Shaping a nanobody against glutathione peroxidase

The chemical problem at this site on glutathione peroxidase is its mixed surface: loops offer exposed backbone groups and charged side chains, while neighbouring helices present greasy and aromatic ones. A binder has to cover the nonpolar parts without stranding the polar groups it buries. All structures and outcomes here are computed, with binding judged from predicted interfaces rather than measured.

Target sequence: MSTLPLETNIPQIPLQRPDGTFATLSDYLGQVVLVVNVASKCGLTPQYAGLESLYKEKREAGLTVLAFPAGNFRDQELDSDTEISAFCTLNYGVSFPIFSKISVAGADQHPLYAGLTHALPQALAADEFVTMMQKHNLHLASEPELLWNFEKFLISRQGEVVGRFAPHIGVEDPRLAQAIEAELAKA

Starting nanobody: QVQLQESGGGLVQAGESLRLSCAASGGAFDSFGMGWFRQAPGKEREFVASINWIINTTYAMDFVKGRFTISRDNSKNTLYLQMNSLKPEDTAVYYCAAPTDVPGNVLDVDGLYWGQGTQVTVSS

Structure prediction before any mutation:
Amino acid sequence: MSTLPLETNIPQIPLQRPDGTFATLSDYLGQVVLVVNVASKCGLTPQYAGLESLYKEKREAGLTVLAFPAGNFRDQELDSDTEISAFCTLNYGVSFPIFSKISVAGADQHPLYAGLTHALPQALAADEFVTMMQKHNLHLASEPELLWNFEKFLISRQGEVVGRFAPHIGVEDPRLAQAIEAELAKA
Amino acid sequence: QVQLQESGGGLVQAGESLRLSCAASGGAFDSFGMGWFRQAPGKEREFVASINWIINTTYAMDFVKGRFTISRDNSKNTLYLQMNSLKPEDTAVYYCAAPTDVPGNVLDVDGLYWGQGTQVTVSS
Repeated sequence: MSTLPLETNIPQIPLQRPDGTFATLSDYLGQVVLVVNVASKCGLTPQYAGLESLYKEKREAGLTVLAFPAGNFRDQELDSDTEISAFCTLNYGVSFPIFSKISVAGADQHPLYAGLTHALPQALAADEFVTMMQKHNLHLASEPELLWNFEKFLISRQGEVVGRFAPHIGVEDPRLAQAIEAELAKA
Repeated sequence: QVQLQESGGGLVQAGESLRLSCAASGGAFDSFGMGWFRQAPGKEREFVASINWIINTTYAMDFVKGRFTISRDNSKNTLYLQMNSLKPEDTAVYYCAAPTDVPGNVLDVDGLYWGQGTQVTVSS
């Protein structure tokens, strides 16, 4: 049995919302999209505050944030979409779209993440994150798989995957902030 | 074994300041961050503020924002809560907390080690 290369048309992949309806990334063409795998029980979850501030600041300039809850990394996500949405709203005031919980790695990896990691197999600053996590005696997956919760993929207005950023790179980090501004500046 | 010991509580007048300390042992500082909670008489325990040293952020609830500052001294394994401009409604037992899972969220209240608490009483 051969493993076929993933030739996913990323803009066409169905993305389920908690209400059971679907979106695709093609619905967001013309916008710069930041895709983030998230978890409610993670030590990195405070990044929701920065993501919300970024979204509110830049939404009229054409930025959206799409969050994909997942439990792949130490089972750090709540069980139901209702619980997840309530937690995010109550604790961080999140107003950007939060999709239905998915798997982002392993044998049941959602096609979105198969496509994203195939398009960009390595995250910027992954080595920094690996070093930090080794100090905490935590084992990480190997790239091209996601390293942890809160990796970011940046998608251009034309739907092209143009950046991938390690979990500790928050929205105030110049490497991410400047990449977002560069994409927003394009027509 | 993680142990957390709060101190610095007491009786103060409205408008005064207190600094709470939380001495941590048994690897509490190996987590990604820690936080402070409080419980007023007859009320549920509520989150006050947290600090995360992996992403270098602090977060505080609106009812204390601008008045309370969370910080740490890693060399002394001590978490602090500086409480300024205290109000009678700040009267509570204050608890420090650390995640039981190293990469856990301090807001996951079922997954925390807790201290014994320190009483803060603010008279009008």

Numbering is sequential along each chain, not an antibody scheme. At the start, the binder's CDR1 lies against target L44 and H136, its CDR2 runs past target P46 and Q47, and its CDR3 follows the target loop from S40 to G43. Every swap is in the binder, and each variant is compared with the reference, meaning the best design so far.

1. T57I and Y59H, both in CDR2, make the modelled interaction much stronger. T57 only grazes target P46, whereas isoleucine rests on both P46 and Q47, plausibly because its longer, nonpolar side chain covers them better. H59 keeps the tyrosine's hydrogen bond to the backbone of target N91 and adds contact with Y92. The credit can't be divided, and both swaps enter the reference.

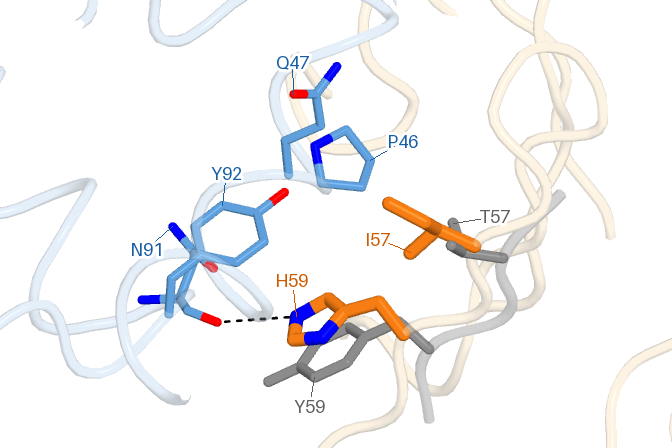
Y59H and T57I near target P46, Q47, N91 and Y92, with old side chains gray, new ones orange and target residues blue. Each close-up shows one of several predicted models, with close polar atoms joined by dashes; only those that persist from model to model count as bonds in the text.

2. With D30Y, I54S, G104L and N105Q, the modelled interaction is much weaker, and no reliable pose emerges. In the reference, binder G104 skims the target loop, N105 hydrogen bonds to the backbone of target S40 and K41, and I54 lies on target M132 and H136. Crowding the loop or losing that nonpolar cover could each hurt.

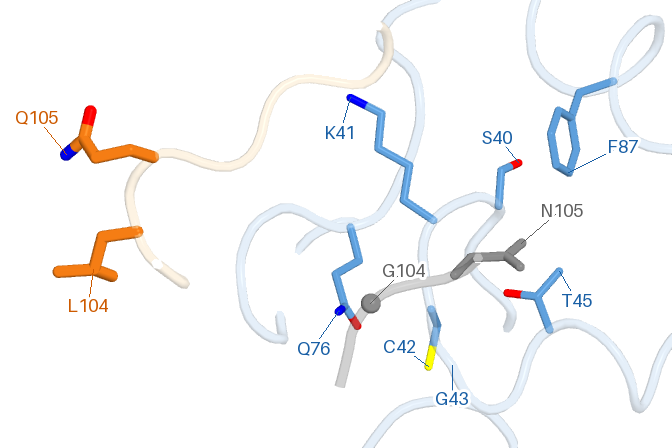
N105Q and G104L laid onto the earlier pose, near target S40, K41, C42 and G43.

3. F32Y plus I54Y weakens the modelled interaction sharply, leaving no trustworthy pose. In CDR1, the reference's F32 sits among target G43, L44, M133, H136 and L138. An added hydroxyl may lack a partner in this largely nonpolar patch, or a ring at binder position 54 may be too bulky.

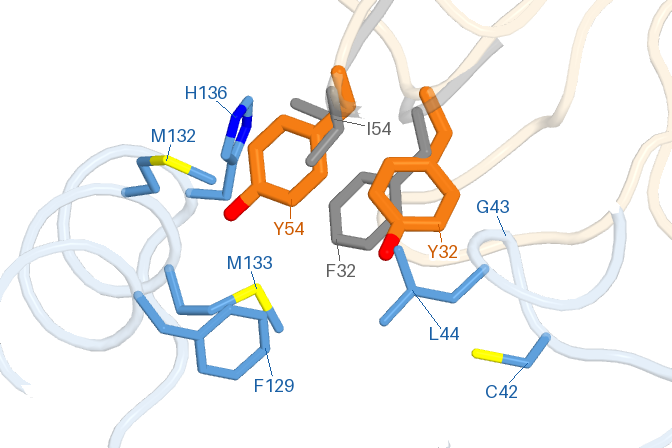
F32Y and I54Y beside target L44, M132, M133 and H136.

4. For F32L with N105P, the modelled interaction again falls a long way and the pose is uncertain. Leucine offers less surface than the ring. Proline has no backbone NH and no side-chain amide, so it probably cannot reproduce the asparagine's bonds to target S40 and K41.

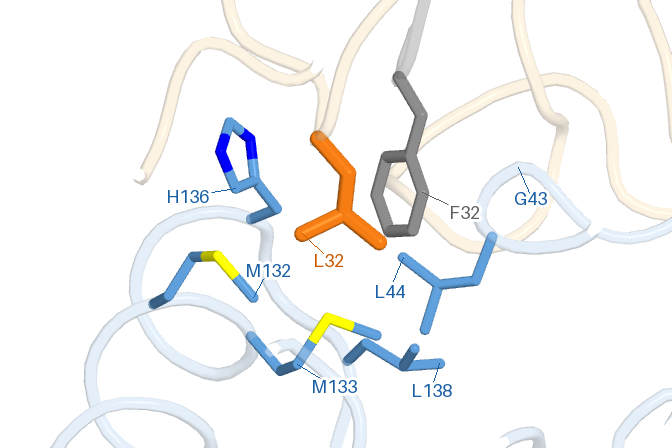
F32L with target G43, L44, M133, H136 and L138.

5. N52R and L107G give a far weaker modelled interaction, without a dependable pose. N52 in CDR2 normally hydrogen bonds to the backbone of target G43, a job for which arginine may be too long. Glycine removes the CDR3 side chain that covers target F87, N91 and Y92.

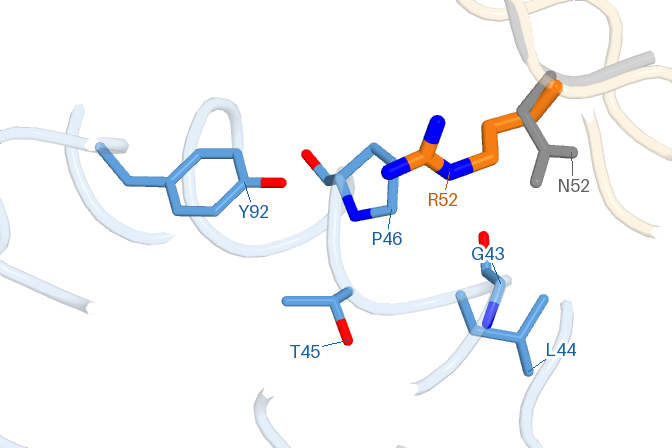
N52R placed on the earlier pose, near target G43, L44 and P46.

6. Combining I55R with N105F makes the modelled interaction much weaker, and the binder finds no convincing placement. I55 had lain against target L44, Q47 and H168, where a long charged chain may fit poorly. Phenylalanine at 105 gives up the amide that suits the target's exposed backbone.

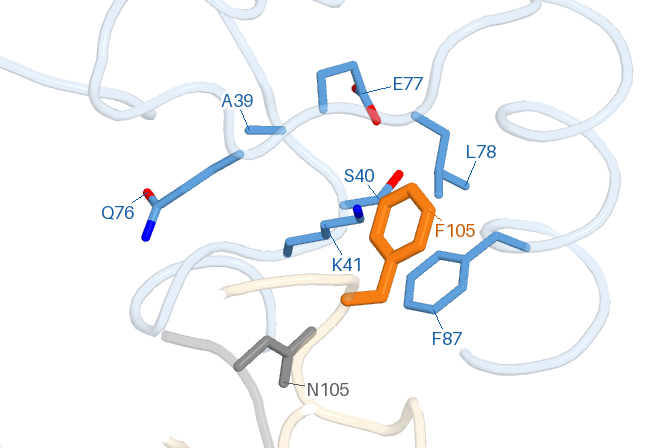
N105F overlaid on the earlier pose, near target S40, K41, Q76 and F87.

7. I57T and N105D leave the modelled interaction far weaker. Threonine goes back to brushing target P46, and binder I55 loses target L44. D105 still lies on target K41 and C42 and keeps the backbone bond to K41, but the bond to S40 disappears. Aspartate has nearly asparagine's shape yet lacks its NH2 donor, which is a likely reason.

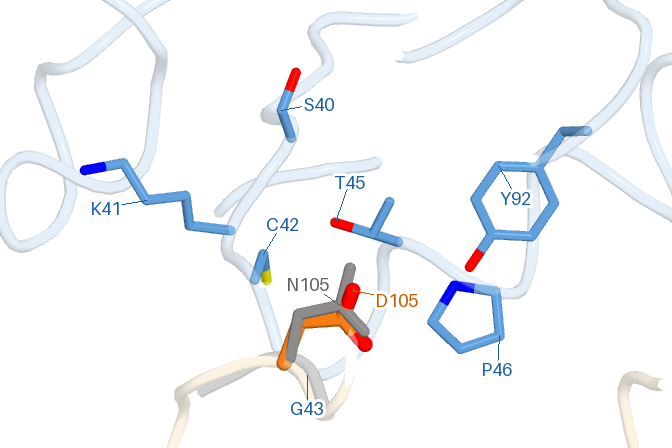
N105D beside target S40, K41, C42 and G43.

8. With I55S and I57Y, the modelled interaction drops steeply and no pose is credible. The two isoleucines had together covered target L44, P46, Q47 and H168. Serine is probably too small and polar for its share, and tyrosine may be too large, though neither is tested alone.

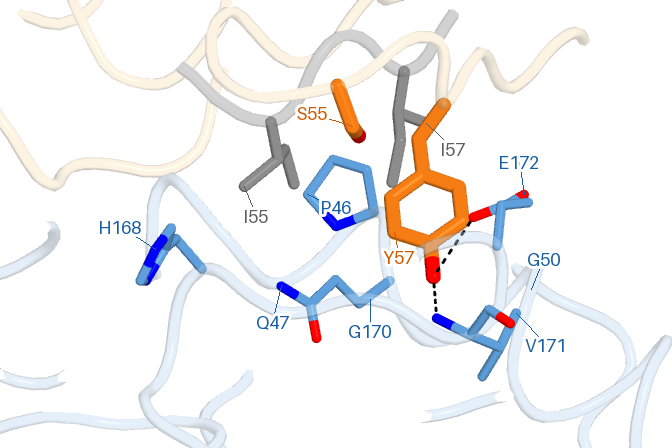
I57Y and I55S near target P46, Q47 and H168.

9. N52Y with G104A produces a much weaker modelled interaction. Y52 leans on target G43 and P46 but forfeits the hydrogen bond to G43. A104 skims the same target residues as glycine did, so contacts reveal no cost there, although a methyl group could strain the loop.

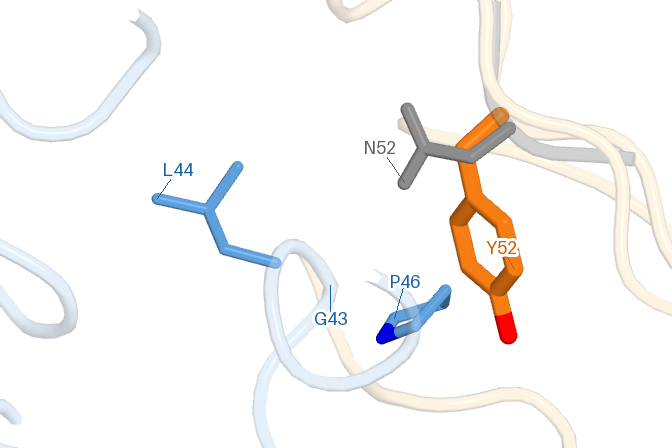
N52Y against target G43, L44 and P46.

10. Under S31D and N105Y, the modelled interaction weakens greatly and the pose becomes unreliable. S31 in CDR1 only brushes target H136, so it has little contact to lose. I suspect the tyrosine more, since it replaces a small amide bonded to the target loop with a large ring.

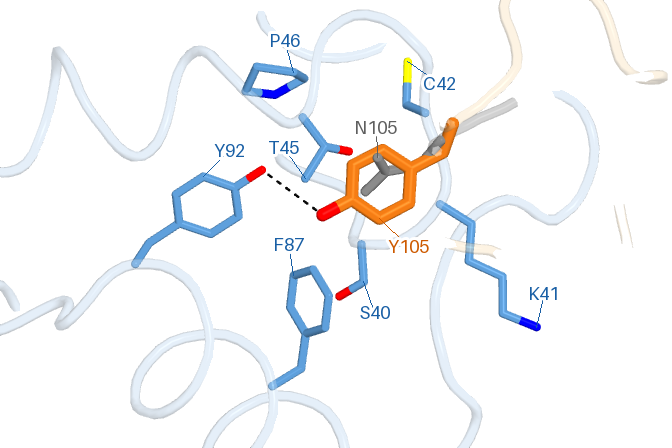
N105Y near target S40, K41, C42 and F87.

11. F32L and I57V make the modelled interaction weaker. L32 holds only target H136, giving up G43, L44, M133 and L138, while V57 keeps target P46 but loses Q47. Both stay hydrophobic, so reach seems to matter as well as greasiness. F32L retains a pose here, which hints that proline did much of the damage in variant 4.

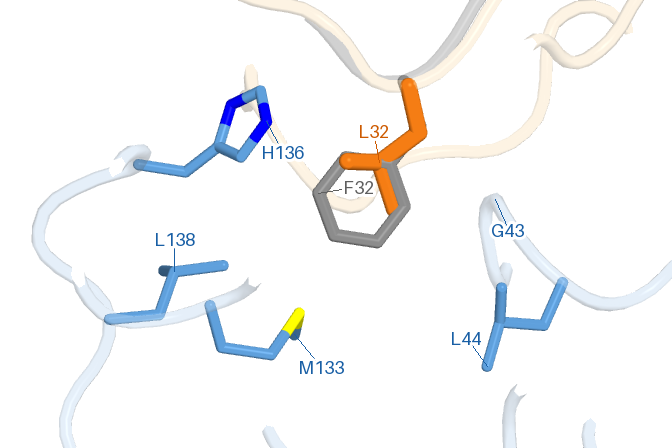
F32L among target G43, L44, M133, H136 and L138.

12. Pairing F32M with G104A weakens the modelled interaction by a wide margin. Methionine keeps target G43, L44 and M133 but misses H136 and L138. Like leucine, it covers only part of what the ring spans. A104 again shows no change in contacts, so its share is unclear.

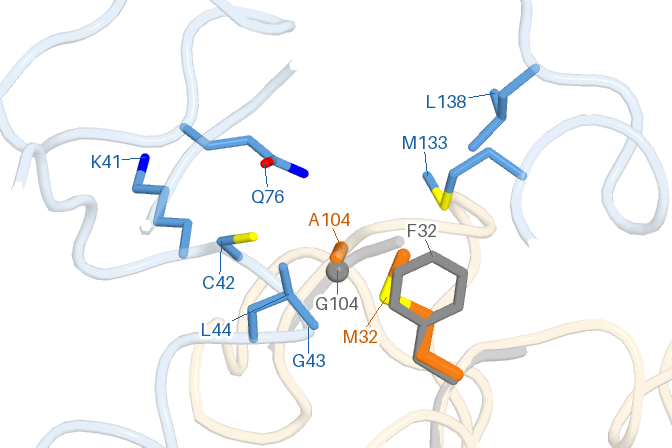
F32M and G104A with target K41, G43, L44, Q76 and M133.

13. After I57T and P103G, the modelled interaction is weaker. G103 in CDR3 preserves the backbone bonds to target G43 and Q76 but loses proline's contacts with R74, L138 and W148, and T57 again lets go of target Q47. Binder D101 gains a hydrogen bond to target Q76, apparently too little to offset the lost packing.

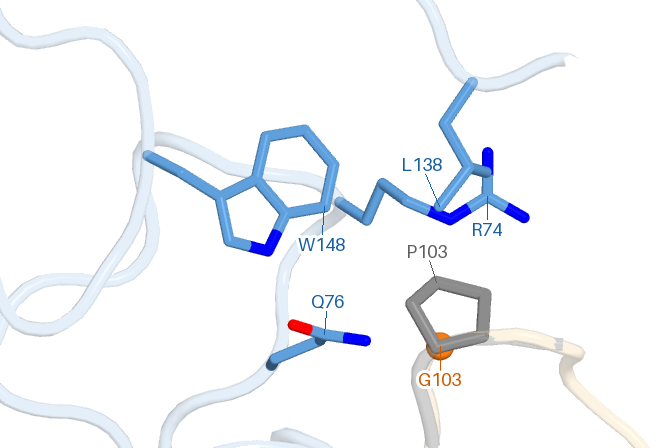
P103G near target R74, Q76, L138 and W148.

14. G104A and L107I yield a much weaker modelled interaction and no settled pose. Isoleucine branches closer to the backbone than leucine and may sit badly on target F87, N91 and Y92. However, every variant containing A104 has fared poorly, so the alanine is also suspect.

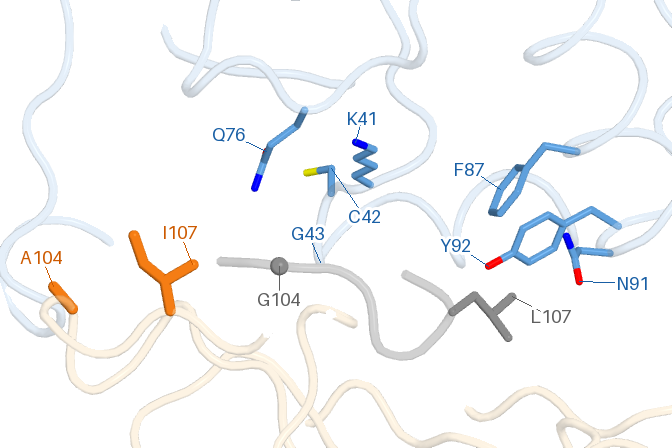
L107I and G104A set onto the earlier pose, near target K41, G43, F87, N91 and Y92.

15. Together, I57T, H59Y, V102F and N105D make the modelled interaction far weaker. T57 has no lasting contact, and D105 again lacks the bond to target S40. Y59 still engages target N91 and Y92 and adds A49, while F102 touches target H136 just as valine did. Binder D30 and F32 both lose target H136, and F32 also loses L138, perhaps displaced by the new ring at 102.

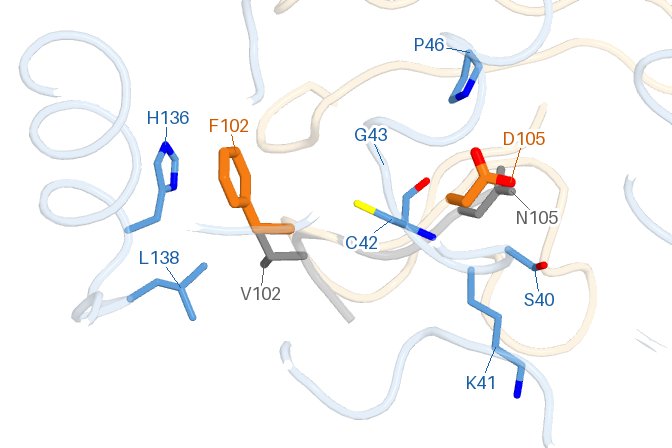
N105D and V102F with target S40, K41, C42, H136 and L138.

16. N52S, V102I, P103Y and D108Q strengthen the modelled interaction. Y103 keeps the backbone bonds and the contacts with target R74 and L138, gives up W148, and adds a hydrogen bond to the backbone of H136, presumably through its hydroxyl. Q108 extends from target K41 to L78 and F87. S52 trades its bond to target G43 for contact with P46, while binder W53 picks up a backbone bond to G43. There are losses too: I102 slips off target H136, and binder F32 off target G43 and L44. No swap can be singled out, and all four join the reference.

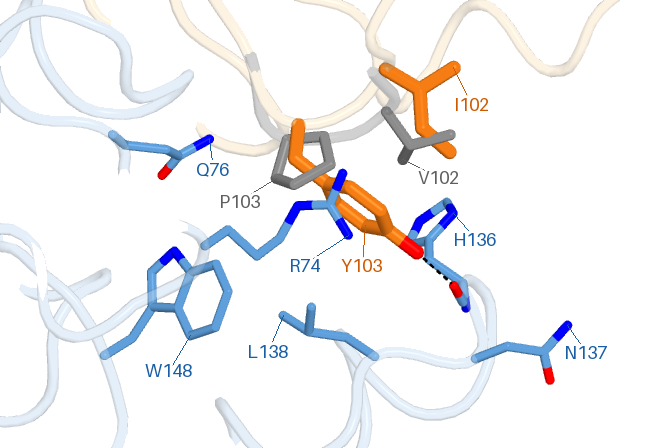
P103Y and V102I near target R74, Q76, H136 and L138.

17. With I54T and G104V, the modelled interaction becomes much weaker than in the new reference, and the pose is in doubt. Threonine puts a hydroxyl where isoleucine lay on target M132 and M133. Valine adds branched bulk where glycine runs close to the target loop. Either could be responsible.

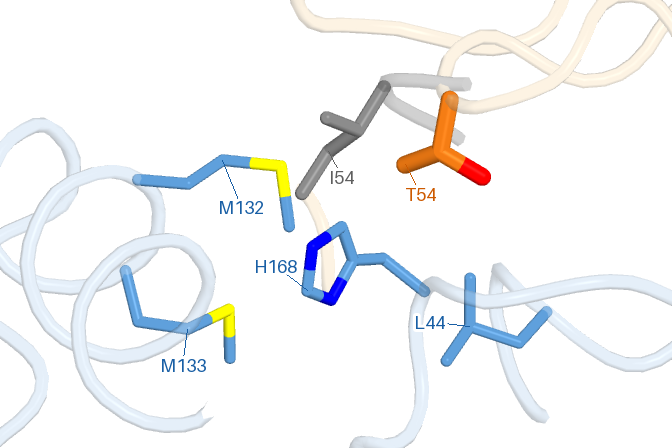
I54T beside target L44, M132, M133 and H168.

18. D30Q in CDR1 and G111S in CDR3 give a stronger modelled interaction. Neither old residue has a lasting target contact; Q30 merely grazes target H136, and S111 stays clear, so direct contacts don't explain the gain. The effect may be indirect, since binder F32 now rests on target G43, L44 and M133, although binder S31, S52 and W53 each lose an interaction. Both swaps are kept.

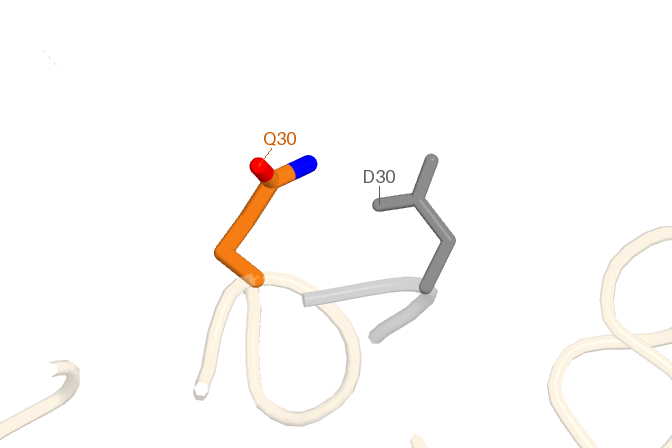
D30Q with the old binder laid onto the new pose, and no target residue near enough to draw.

Variant 18 is the best design overall, with a confidently predicted interface and a modelled interaction much stronger than at the start. It carries D30Q, N52S, T57I, Y59H, V102I, P103Y, D108Q and G111S.

Final nanobody: QVQLQESGGGLVQAGESLRLSCAASGGAFQSFGMGWFRQAPGKEREFVASISWIINITHAMDFVKGRFTISRDNSKNTLYLQMNSLKPEDTAVYYCAAPTDIYGNVLQVDSLYWGQGTQVTVSS

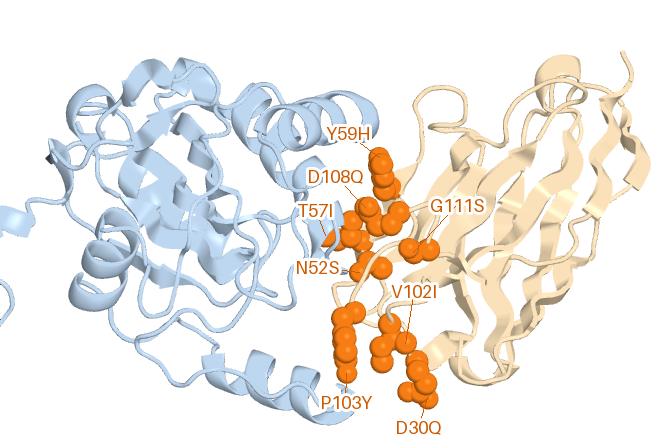
The final complex, with the target pale blue, the binder pale orange and side chains that differ from the start as orange spheres.

So what does this target want? Since swaps always came in groups, these are patterns the predictions favor rather than isolated effects. The first is well-fitted hydrophobic cover: binder F32 on target L44, M133 and H136, I54 on target M132 and M133, I55 and I57 across target L44, P46 and Q47, and L107 on target F87 and Y92.

Along the target's S40 to G43 loop, the predictions favor compact residues that hydrogen bond to its backbone: binder G104, the neutral amide of N105, and a small polar residue at 52, where serine bonds to target G43 in the final model. Around these, binder Y103 combines packing with hydrogen bonds, Q108 engages target S40 and K41, H59 meets target N91 and Y92, and the untested D101 forms a salt bridge with target R74.

The predictions argue against any side chain at binder position 104, replacing N105 even with a close relative, long or bulky residues at 52, and trading F32 or the CDR2 isoleucines for smaller, more polar or bulkier side chains.